# Tuning a minibinder against a DUF6933 protein

The target is a DUF6933 domain-containing protein from Coriobacteriia.

Target sequence: MEFGITIPMQRHVGLPRPPYGEVDDLLFCWEAHRIALGGCDMLLLANASNRFAAFACMQPGEWRDWERSAVLALRASLAACGFAEGSIDAYLFFGGIPVVTRTHGRRPVAFMNVLVDKLLPLALPLPSDEGEPFPHELCRLANEHMACKAAGFEGIGLPAERFAADLARLGIGRAR

Starting binder sequence: MDLEELRLILIKIYFAFVDIFYEKKAEEGVSDEEYKAFKKVREEFSKIMKELRKLEKEEEKKK

Backbone model:
């Protein structure tokens, strides 16, 4: 599992010049970025193969261990899109312990800019300081209702369906 | 059509607009005036989304 981070993200988490990625299967590669969205300090992850988006609303102290928050965001975002716990567990097992890398190319970063511009004007309910840190409605919108191009696929399609197709390639079902 | 369905339809139309804008920007470039117009559309869309959420909450209270 690889988390690619942008230069602004490297500065924010205090990790300059991370190594280049080595994982060939883009299903296990993500771009991680920090954004401000609806008053939330958001950790955003986008899958390098299928453009599945994962989200966590971050507290200031959580940035010290943001990789843990990222894994929790992957779990919560997949669960919000109807992926069974056993399927999520299998995915994370095959992905292994995450390592932090440079981003996996210009196209994944360009996608994140487009995604941010799509999400900024939406008046969706976001987590409060006392609630769950995961914006489930935003997650379902981005992954089940926003058709896009993705590196691992031809044409436009939905990230959640494409994530399921990538899992099926590994013999992992979407539902139990 | 309920308000949630209407809101989702408008969001999908807005997503297509953003995609078309970025495709033009990548292929031909966009002027400063075009980019300002894009940002204005985004601002007005934000107001529409807020109003629809307000109306949805009001309908929920009537039930």
């Amino acid at each position: 599992m690889e988390f690619g981070i942008t230069i602004p993200m490297q500065r924010h988490v205090g990790l300059p010049r991370p190594p280049y990625g080595e994982v060939d299967d883009l299903l296990f590669c993500w771009e991680a970025h920090r954004i401000a969205l609806g008053g939330c300090d958001m950790l955003l992850l986008a899958n390098a193969s299928n453009r599945f988006a994962a989200f966590a609303c971050m507290q200031p102290g959580e940035w010290r261990d943001w990789e843990r928050s990222a894994v929790l965001a992957l779990r919560a975002s997949l669960a919000a899109c109807g992926f069974a716990e056993g399927s999520i567990d299998a995915y994370l097992f095959f992905g292994g312990i995450p390592v932090v890398t440079r981003t996996h190319g210009r196209r994944p970063v360009a996608f994140m800019n487009v995604l941010v511009d799509k999400l900024l004007p939406l008046a969706l309910p976001l987590p409060s300081d006392e609630g769950e840190p995961f914006p489930h409605e935003l997650c379902r919108l981005a992954n089940e209702h926003m058709a896009c191009k993705a590196a691992g696929f031809e044409g436009i399609g939905l990230p959640a369906e494409r994530f399921a197709a990538d899992l099926a390639r590994l013999g992992i079902g979407r539902a139990r | 059509m309920d308000l949630e369905e209407l809101r989702l339809i408008l969001i999908k139309i807005y997503f297509a607009f953003v995609d078309i804008f970025y495709e033009k920007k990548a292929e031909e470039g966009v002027s400063d005036e075009e980019y300002k117009a894009f940002k204005k559309v985004r601002e007005e869309f934000s107001k529409i989304m807020k109003e629809l959420r307000k109306l949805e909450k009001e309908e929920e209270k009537k039930k």

Every structure and every verdict on binding here comes from computation, not from measurement.

## 1. R7P and E23Q

In the binder's first helix, R7 forms a salt bridge with target E137, while E23 only grazes target K149. What happens with R7P and E23Q together?

The pair is predicted to weaken binding greatly, so the starting design remains the parent sequence. Neither new residue keeps a steady hold on the target, and binder F38 leaves target D117. Proline lacks the backbone NH that a helix uses for hydrogen bonding, which makes it the likelier culprit, though this mutant cannot separate the substitutions.

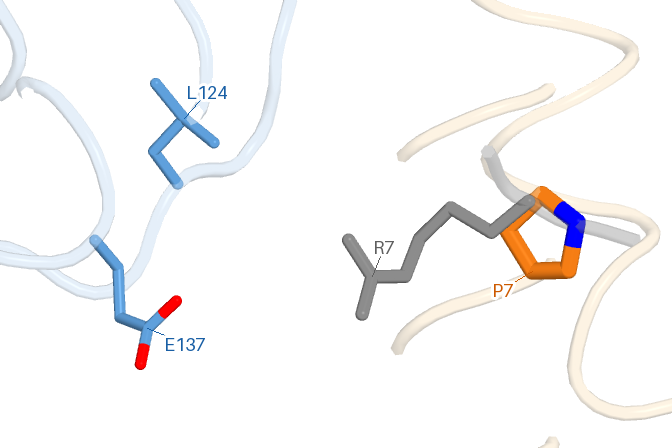
R7P near target L124 and E137, with the old side chain gray, the new one orange and target residues blue. Dashes in these pictures mark polar contacts in a single prediction; only those that persist from model to model count as bonds in the text.

## 2. F45I

F45, in the binder's second helix, rests against target P121. Can the smaller hydrophobic side chain of F45I do the same job?

This mutant is a poorer predicted binder. I45 still meets P121, but binder F15 loses target L122, binder R53 changes partners, and binder E4 approaches the like-charged target E137. A flat aromatic face probably fits the proline ring better than a branched chain does.

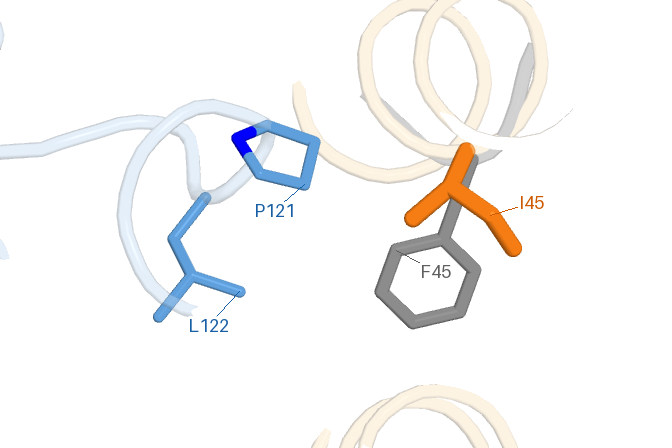
F45I beside target P121 and L122.

## 3. D19E and S46P

Binder D19, in the first helix, pairs with target K118, and S46, in the second, touches target P121. How does the design respond to D19E with S46P?

By the model, it becomes much less likely to bind. E19 keeps the salt bridge and also reaches target C148 and the K149 backbone, and P46 stays on P121. However, binder F38, R42 and M49 all lose packing contacts. Proline may distort the second helix, although either substitution could contribute.

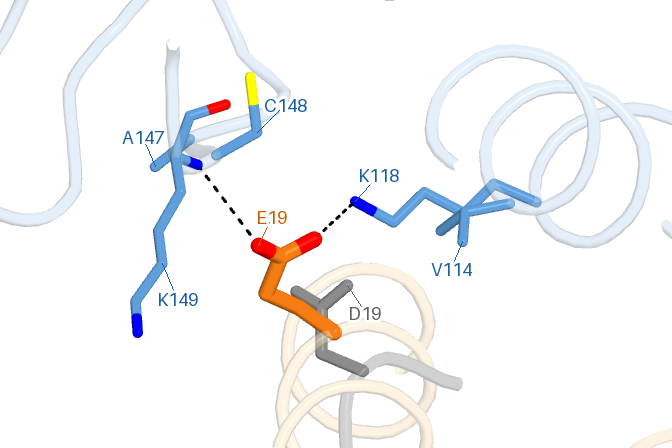
D19E with target V114, K118, A147, C148 and K149.

## 4. F45Y

Suppose the binder keeps its ring against target P121 and adds a hydroxyl. What does F45Y do?

Predicted binding weakens sharply. Y45 touches target P121 and L122, while binder R7 loses its salt bridge to target E137. The contacts do not readily explain so large a drop. Perhaps the hydroxyl is shielded from water without finding a hydrogen-bond partner.

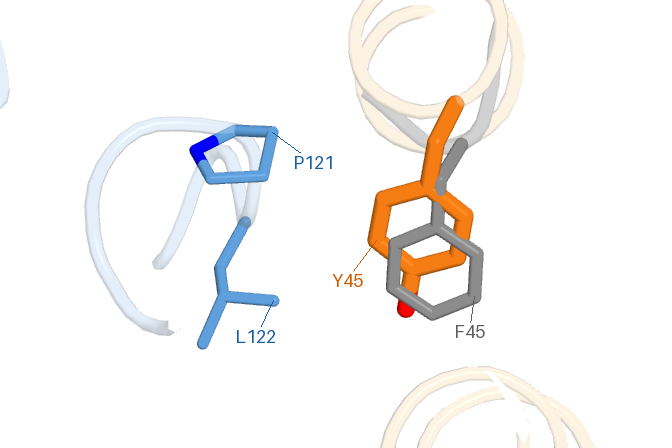
F45Y next to target P121 and L122.

## 5. V18I

V18, in the binder's first helix, lies against target K118. Does the single extra carbon of V18I matter?

It does: the mutant is a far poorer predicted binder. I18 still meets K118, but binder F38 and R42 lose their packing against target D117 and P121, respectively. Space here may be so tight that added bulk shifts the neighboring helix.

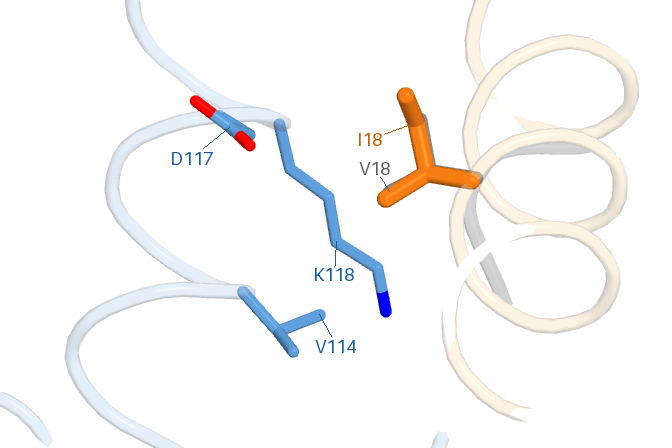
V18I among target V114, D117 and K118.

## 6. S46I

The binder's small, polar S46 sits against target P121. What follows when S46I puts more hydrophobic surface there?

The substitution is predicted to weaken binding substantially. I46 reaches target L120 as well as P121, but binder M49 loses target L122 and binder F38 loses target D117. The larger side chain may act as a wedge, gaining contact locally while disturbing the fit on either side.

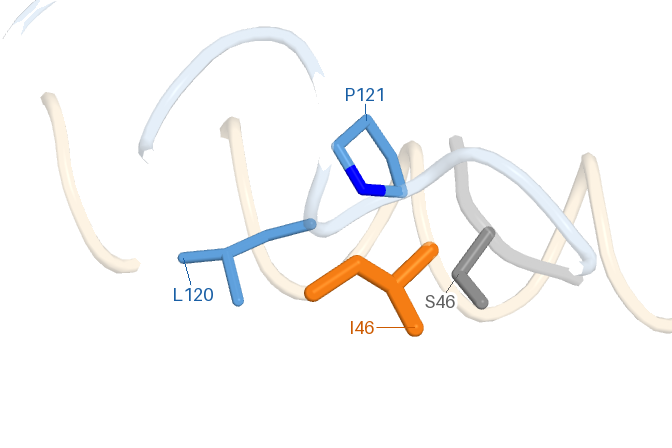
S46I with target L120 and P121.

## 7. F15Y and V18Y

F15, in the binder's first helix, nestles among target K118, L122, L141 and M146, and nearby V18 also touches K118. How do F15Y and V18Y fare together?

The model finds this mutant far less likely to bind. Y15 hydrogen-bonds to the K118 backbone but loses both leucines. Y18 bonds to target D117, while binder Y14 loses its bond to that residue's backbone. New hydrogen bonds apparently fail to repay the disruption. Crowding at position 18 would agree with V18I, but the blame cannot be assigned.

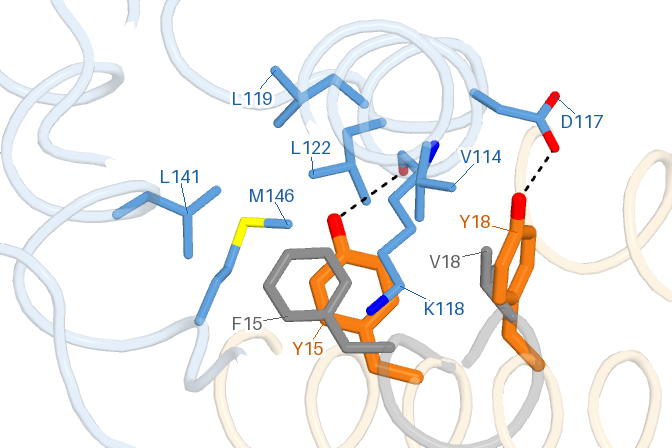
F15Y and V18Y amid target V114, D117, K118, L119, L122, L141 and M146.

## 8. F15T

What if F15T places a small, polar side chain where the binder's ring meets target K118, L122, L141 and M146?

The result is a poorer predicted binder. T15 retains K118 and M146 but reaches neither leucine, and binder F38 slips off target D117. Threonine probably leaves this largely hydrophobic pocket underfilled.

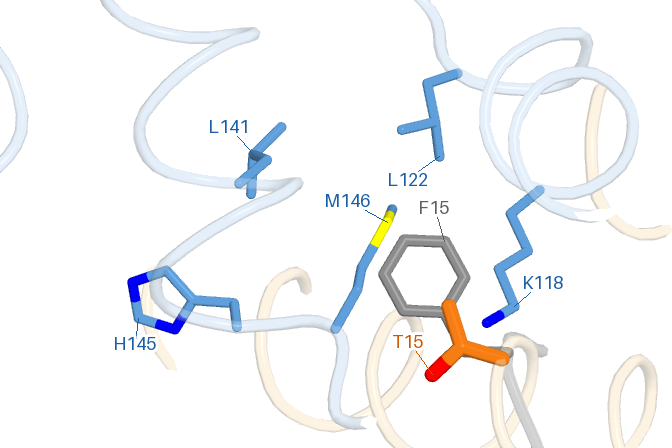
F15T facing target K118, L122, L141, H145 and M146.

## 9. D19L and F45L

Binder D19 offers a negative charge to target K118, and F45 offers a ring to target P121. Can leucine serve in both places, as D19L and F45L?

Binding is predicted to be much weaker. The model cannot place this mutant reliably, so its contacts are unknown. Leucine supplies neither a charge nor an aromatic face, and either loss could matter.

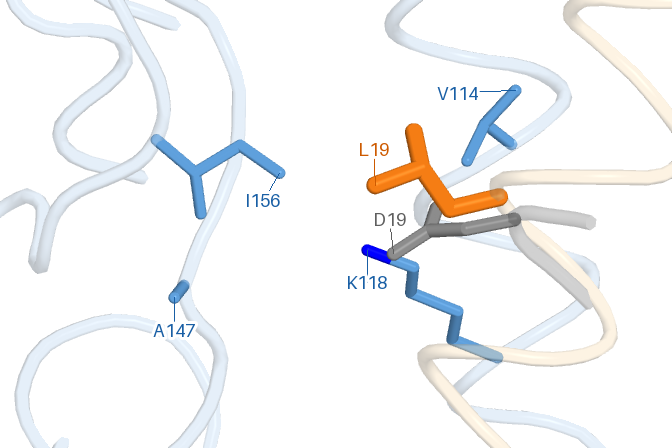
D19L with target V114, K118, A147 and I156.

## 10. F38M and S46A

Along the binder's second helix, F38 leans on target D117 and S46 on target P121. What comes of combining F38M and S46A?

Predicted binding is about the same, and the parent sequence is kept. M38 only brushes D117, while A46 maintains contact with P121. Unless the effects cancel, the ring at position 38 and the hydroxyl at 46 both seem dispensable. Alanine, unlike isoleucine, stays close to serine in size.

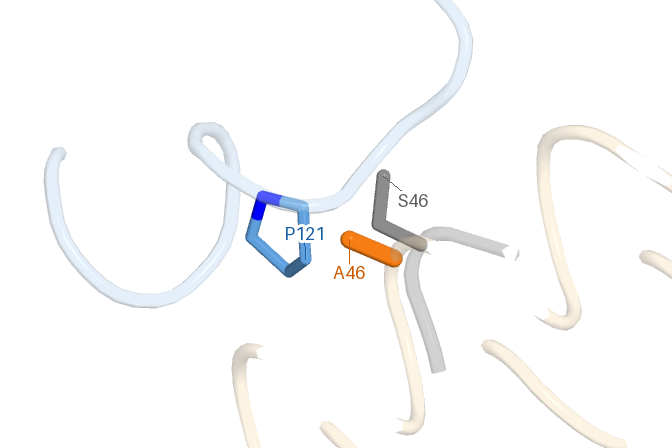
S46A beside target P121.

## 11. Y22H and R53N

Y22, in the binder's first helix, touches target V114 and hydrogen-bonds to D117. R53, in the second, bonds to the target's A123 backbone, lies against A123 and P125, and pairs with E137. Where do the smaller side chains of Y22H and R53N lead?

Together they are predicted to strengthen binding, and this mutant becomes the parent sequence. H22 keeps the V114 contact and the D117 bond, and N53 keeps the A123 backbone bond. Binder R42 gains target L120, while the salt bridges to E137 from binder positions 7 and 53 disappear. Shorter side chains that preserve the hydrogen bonds may let the helices settle more comfortably, though neither substitution can be credited alone.

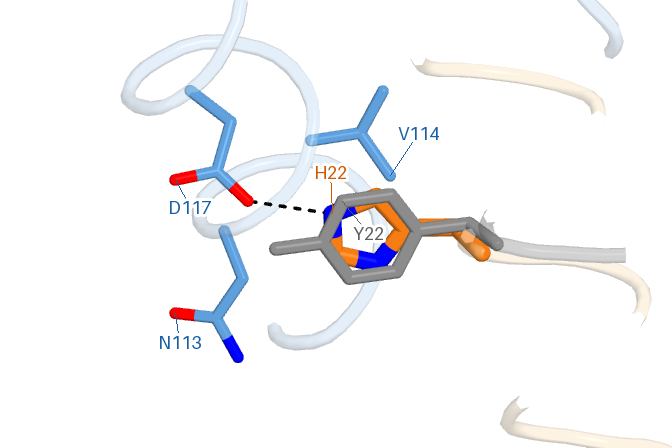
Y22H near target N113, V114 and D117.

## 12. K62R

K62, near the end of the binder's second helix, has no lasting contact with the target. Does K62R make a difference?

By the model, the mutant is about as likely to bind, and the substitution is not carried forward. R62 also finds no steady partner. Exchanging one positive side chain for another away from the interface presumably changes little.

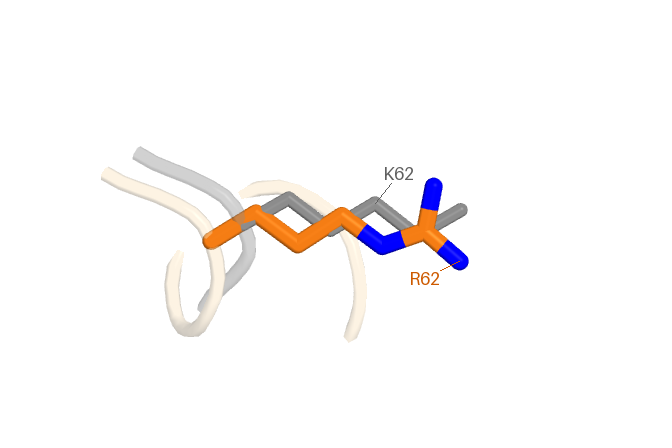
K62R, with no target residue close enough to be drawn.

## 13. L8V and H22S

In the binder's first helix, L8 touches target H145, while H22 meets target V114 and bonds to D117. What happens when L8V and H22S shorten both?

This is a much poorer predicted binder than the parent sequence. V8 loses H145, and S22 merely skims V114 without bonding to D117. Binder I11 and F15 also lose target L141. Both new side chains seem too short for their partners, although their separate costs are unknown.

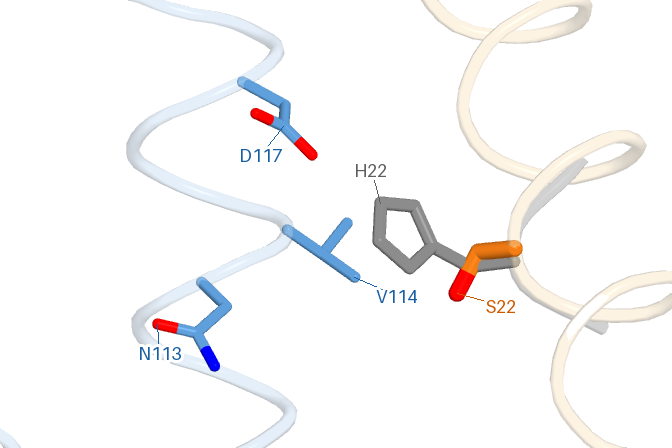
H22S alongside target N113, V114 and D117.

## 14. D19S

Binder D19 forms a salt bridge with target K118. Would the neutral hydroxyl of D19S do as well?

The substitution is predicted to weaken binding. S19 hydrogen-bonds to K118, and binder K12 picks up target H145, but binder R42 loses target L120. A neutral hydrogen bond is probably an incomplete replacement for the attraction between opposite charges.

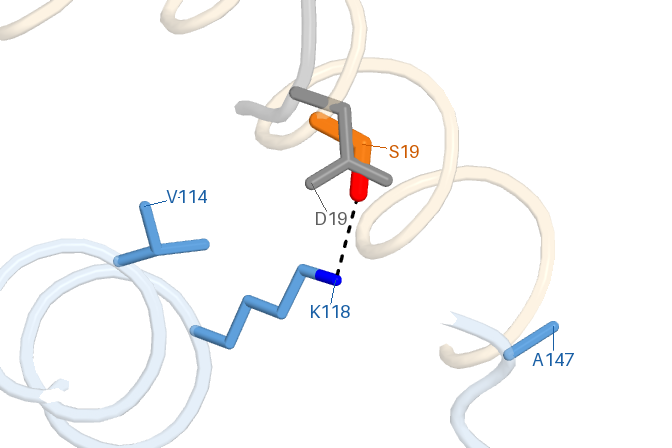
D19S near target V114, K118 and A147.

## 15. D19I and R42Y

Binder D19 pairs with target K118, while R42, in the second helix, pairs with target D117 and lies along L120 and P121. How do the uncharged replacements D19I and R42Y perform?

The mutant is far less likely to bind, by the model, and no dependable arrangement of the complex emerges. Neither replacement can form a salt bridge, so the target's adjacent D117 and K118 plausibly lose partners that help orient the binder. The share due to R42Y is unresolved.

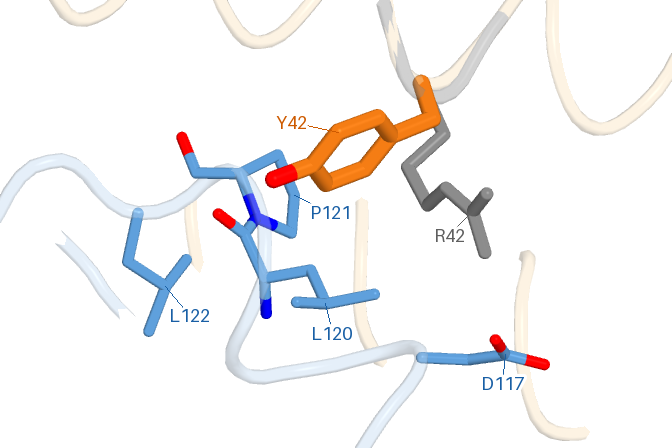
R42Y, with the mutant laid onto the parent sequence's pose, near target D117, L120, P121 and L122.

## 16. M49Y

M49, in the binder's second helix, rests on target L122. What does an aromatic ring bring through M49Y?

It brings a large loss in predicted binding. Y49 touches target L122 and A123, but binder N53 loses its hydrogen bond to the A123 backbone. The rigid ring may crowd a loop that flexible methionine can accommodate.

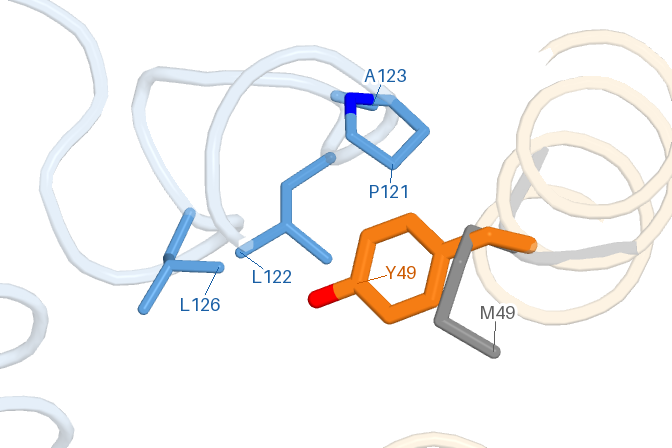
M49Y with target P121, L122, A123 and L126.

## 17. S46V

Binder S46 still sits against target P121. Valine falls between alanine and isoleucine in size, so where does S46V land?

It makes a far poorer predicted binder. V46 still touches P121, and the otherwise unchanged contacts offer no explanation. Taken with S46I, the result suggests that a side chain branching close to the backbone fits badly here.

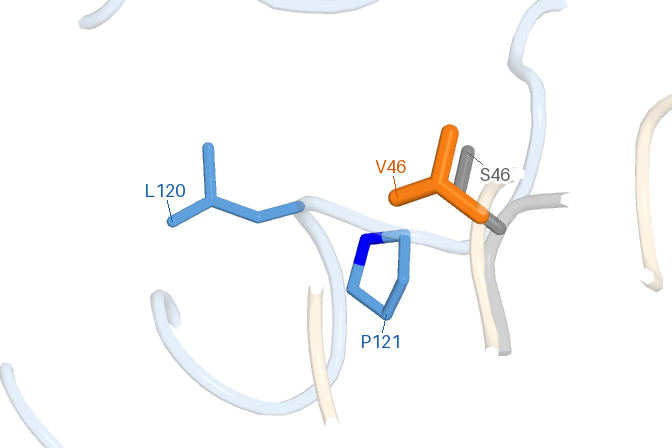
S46V next to target L120 and P121.

## 18. F15W

Binder F15 occupies the pocket lined by target K118, L122, L141 and M146. How does that pocket receive the larger ring system of F15W?

The mutant is a better predicted binder and becomes the parent sequence. W15 hydrogen-bonds to the K118 backbone and lies against target K118, L141, H145 and M146, giving up L122. Binder H22 gains target N113, while binder I11 loses L141. Tryptophan probably succeeds by combining a broad hydrophobic face with an NH donor. Y15, in its double mutant, also bonded to this backbone but did not hold L141.

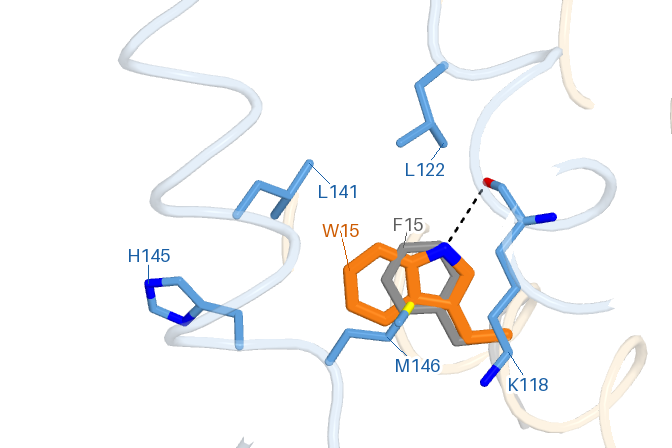
F15W among target K118, L122, L141, H145 and M146.

## 19. Y14F

Y14, in the binder's first helix, touches target K118 and P121 and hydrogen-bonds to the D117 backbone. What changes when Y14F removes its hydroxyl?

Predicted binding weakens, so tyrosine stays. F14 keeps K118 and P121 but loses the backbone bond, and binder H22 and R42 lose target N113 and L120, respectively. The hydroxyl likely helps fix the helix in position.

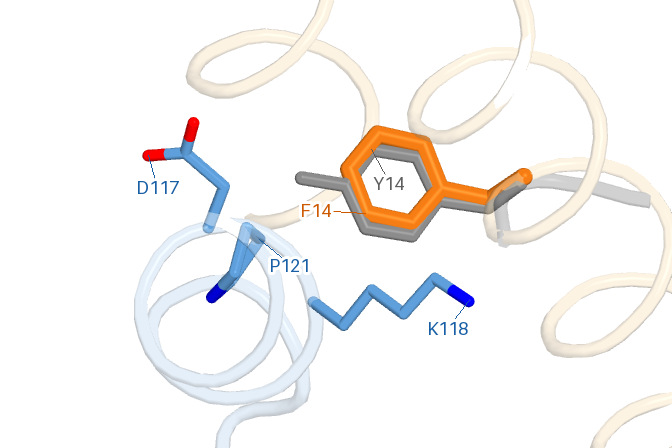
Y14F beside target D117, K118 and P121.

## What this target wants from a binder

The best design is the mutant from trial 18, carrying F15W, Y22H and R53N. By the model, it is far more likely to bind than the starting design.

Final binder sequence: MDLEELRLILIKIYWAFVDIFHEKKAEEGVSDEEYKAFKKVREEFSKIMKELNKLEKEEEKKK

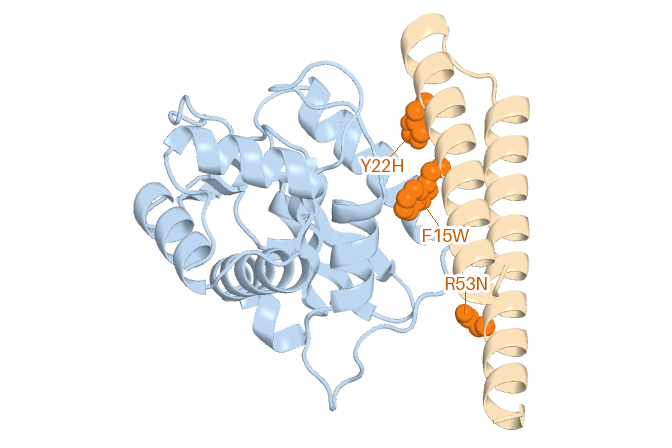
The whole final complex, with the target pale blue, the binder pale orange and the side chains that differ from the start as orange spheres.

On the binder's first helix, the predictions favor tryptophan at position 15, filling the pocket by target L141, H145 and M146 and bonding to the K118 backbone. Around it they favor tyrosine at 14 for the target's D117 backbone, compact valine at 18, and negatively charged aspartate at 19 for target K118. Binder L8 and I11 add nonpolar contact with target H145 and L122.

On the second helix, they favor phenylalanine at 45 and a small residue at 46 against target P121, with flexible methionine at 49 against target L122. Binder R42 supplies a salt bridge to target D117, though its value is never tested alone. Binder H22 and N53 are favored as a pair, reaching target D117 and the A123 backbone with modest polar side chains. Positions 38 and 62 appear more forgiving, and salt bridges to target E137 seem optional.

The predictions argue against added bulk at binder positions 18 and 49, branching at 46, isoleucine or tyrosine at 45, a small residue at 15, and removal of the hydroxyl at 14 or the charge at 19. On the evidence of double mutants, they also discourage prolines within the helices and shortening positions 8 and 22 together. An extra contact is no guarantee of better predicted binding, especially when it displaces those around it.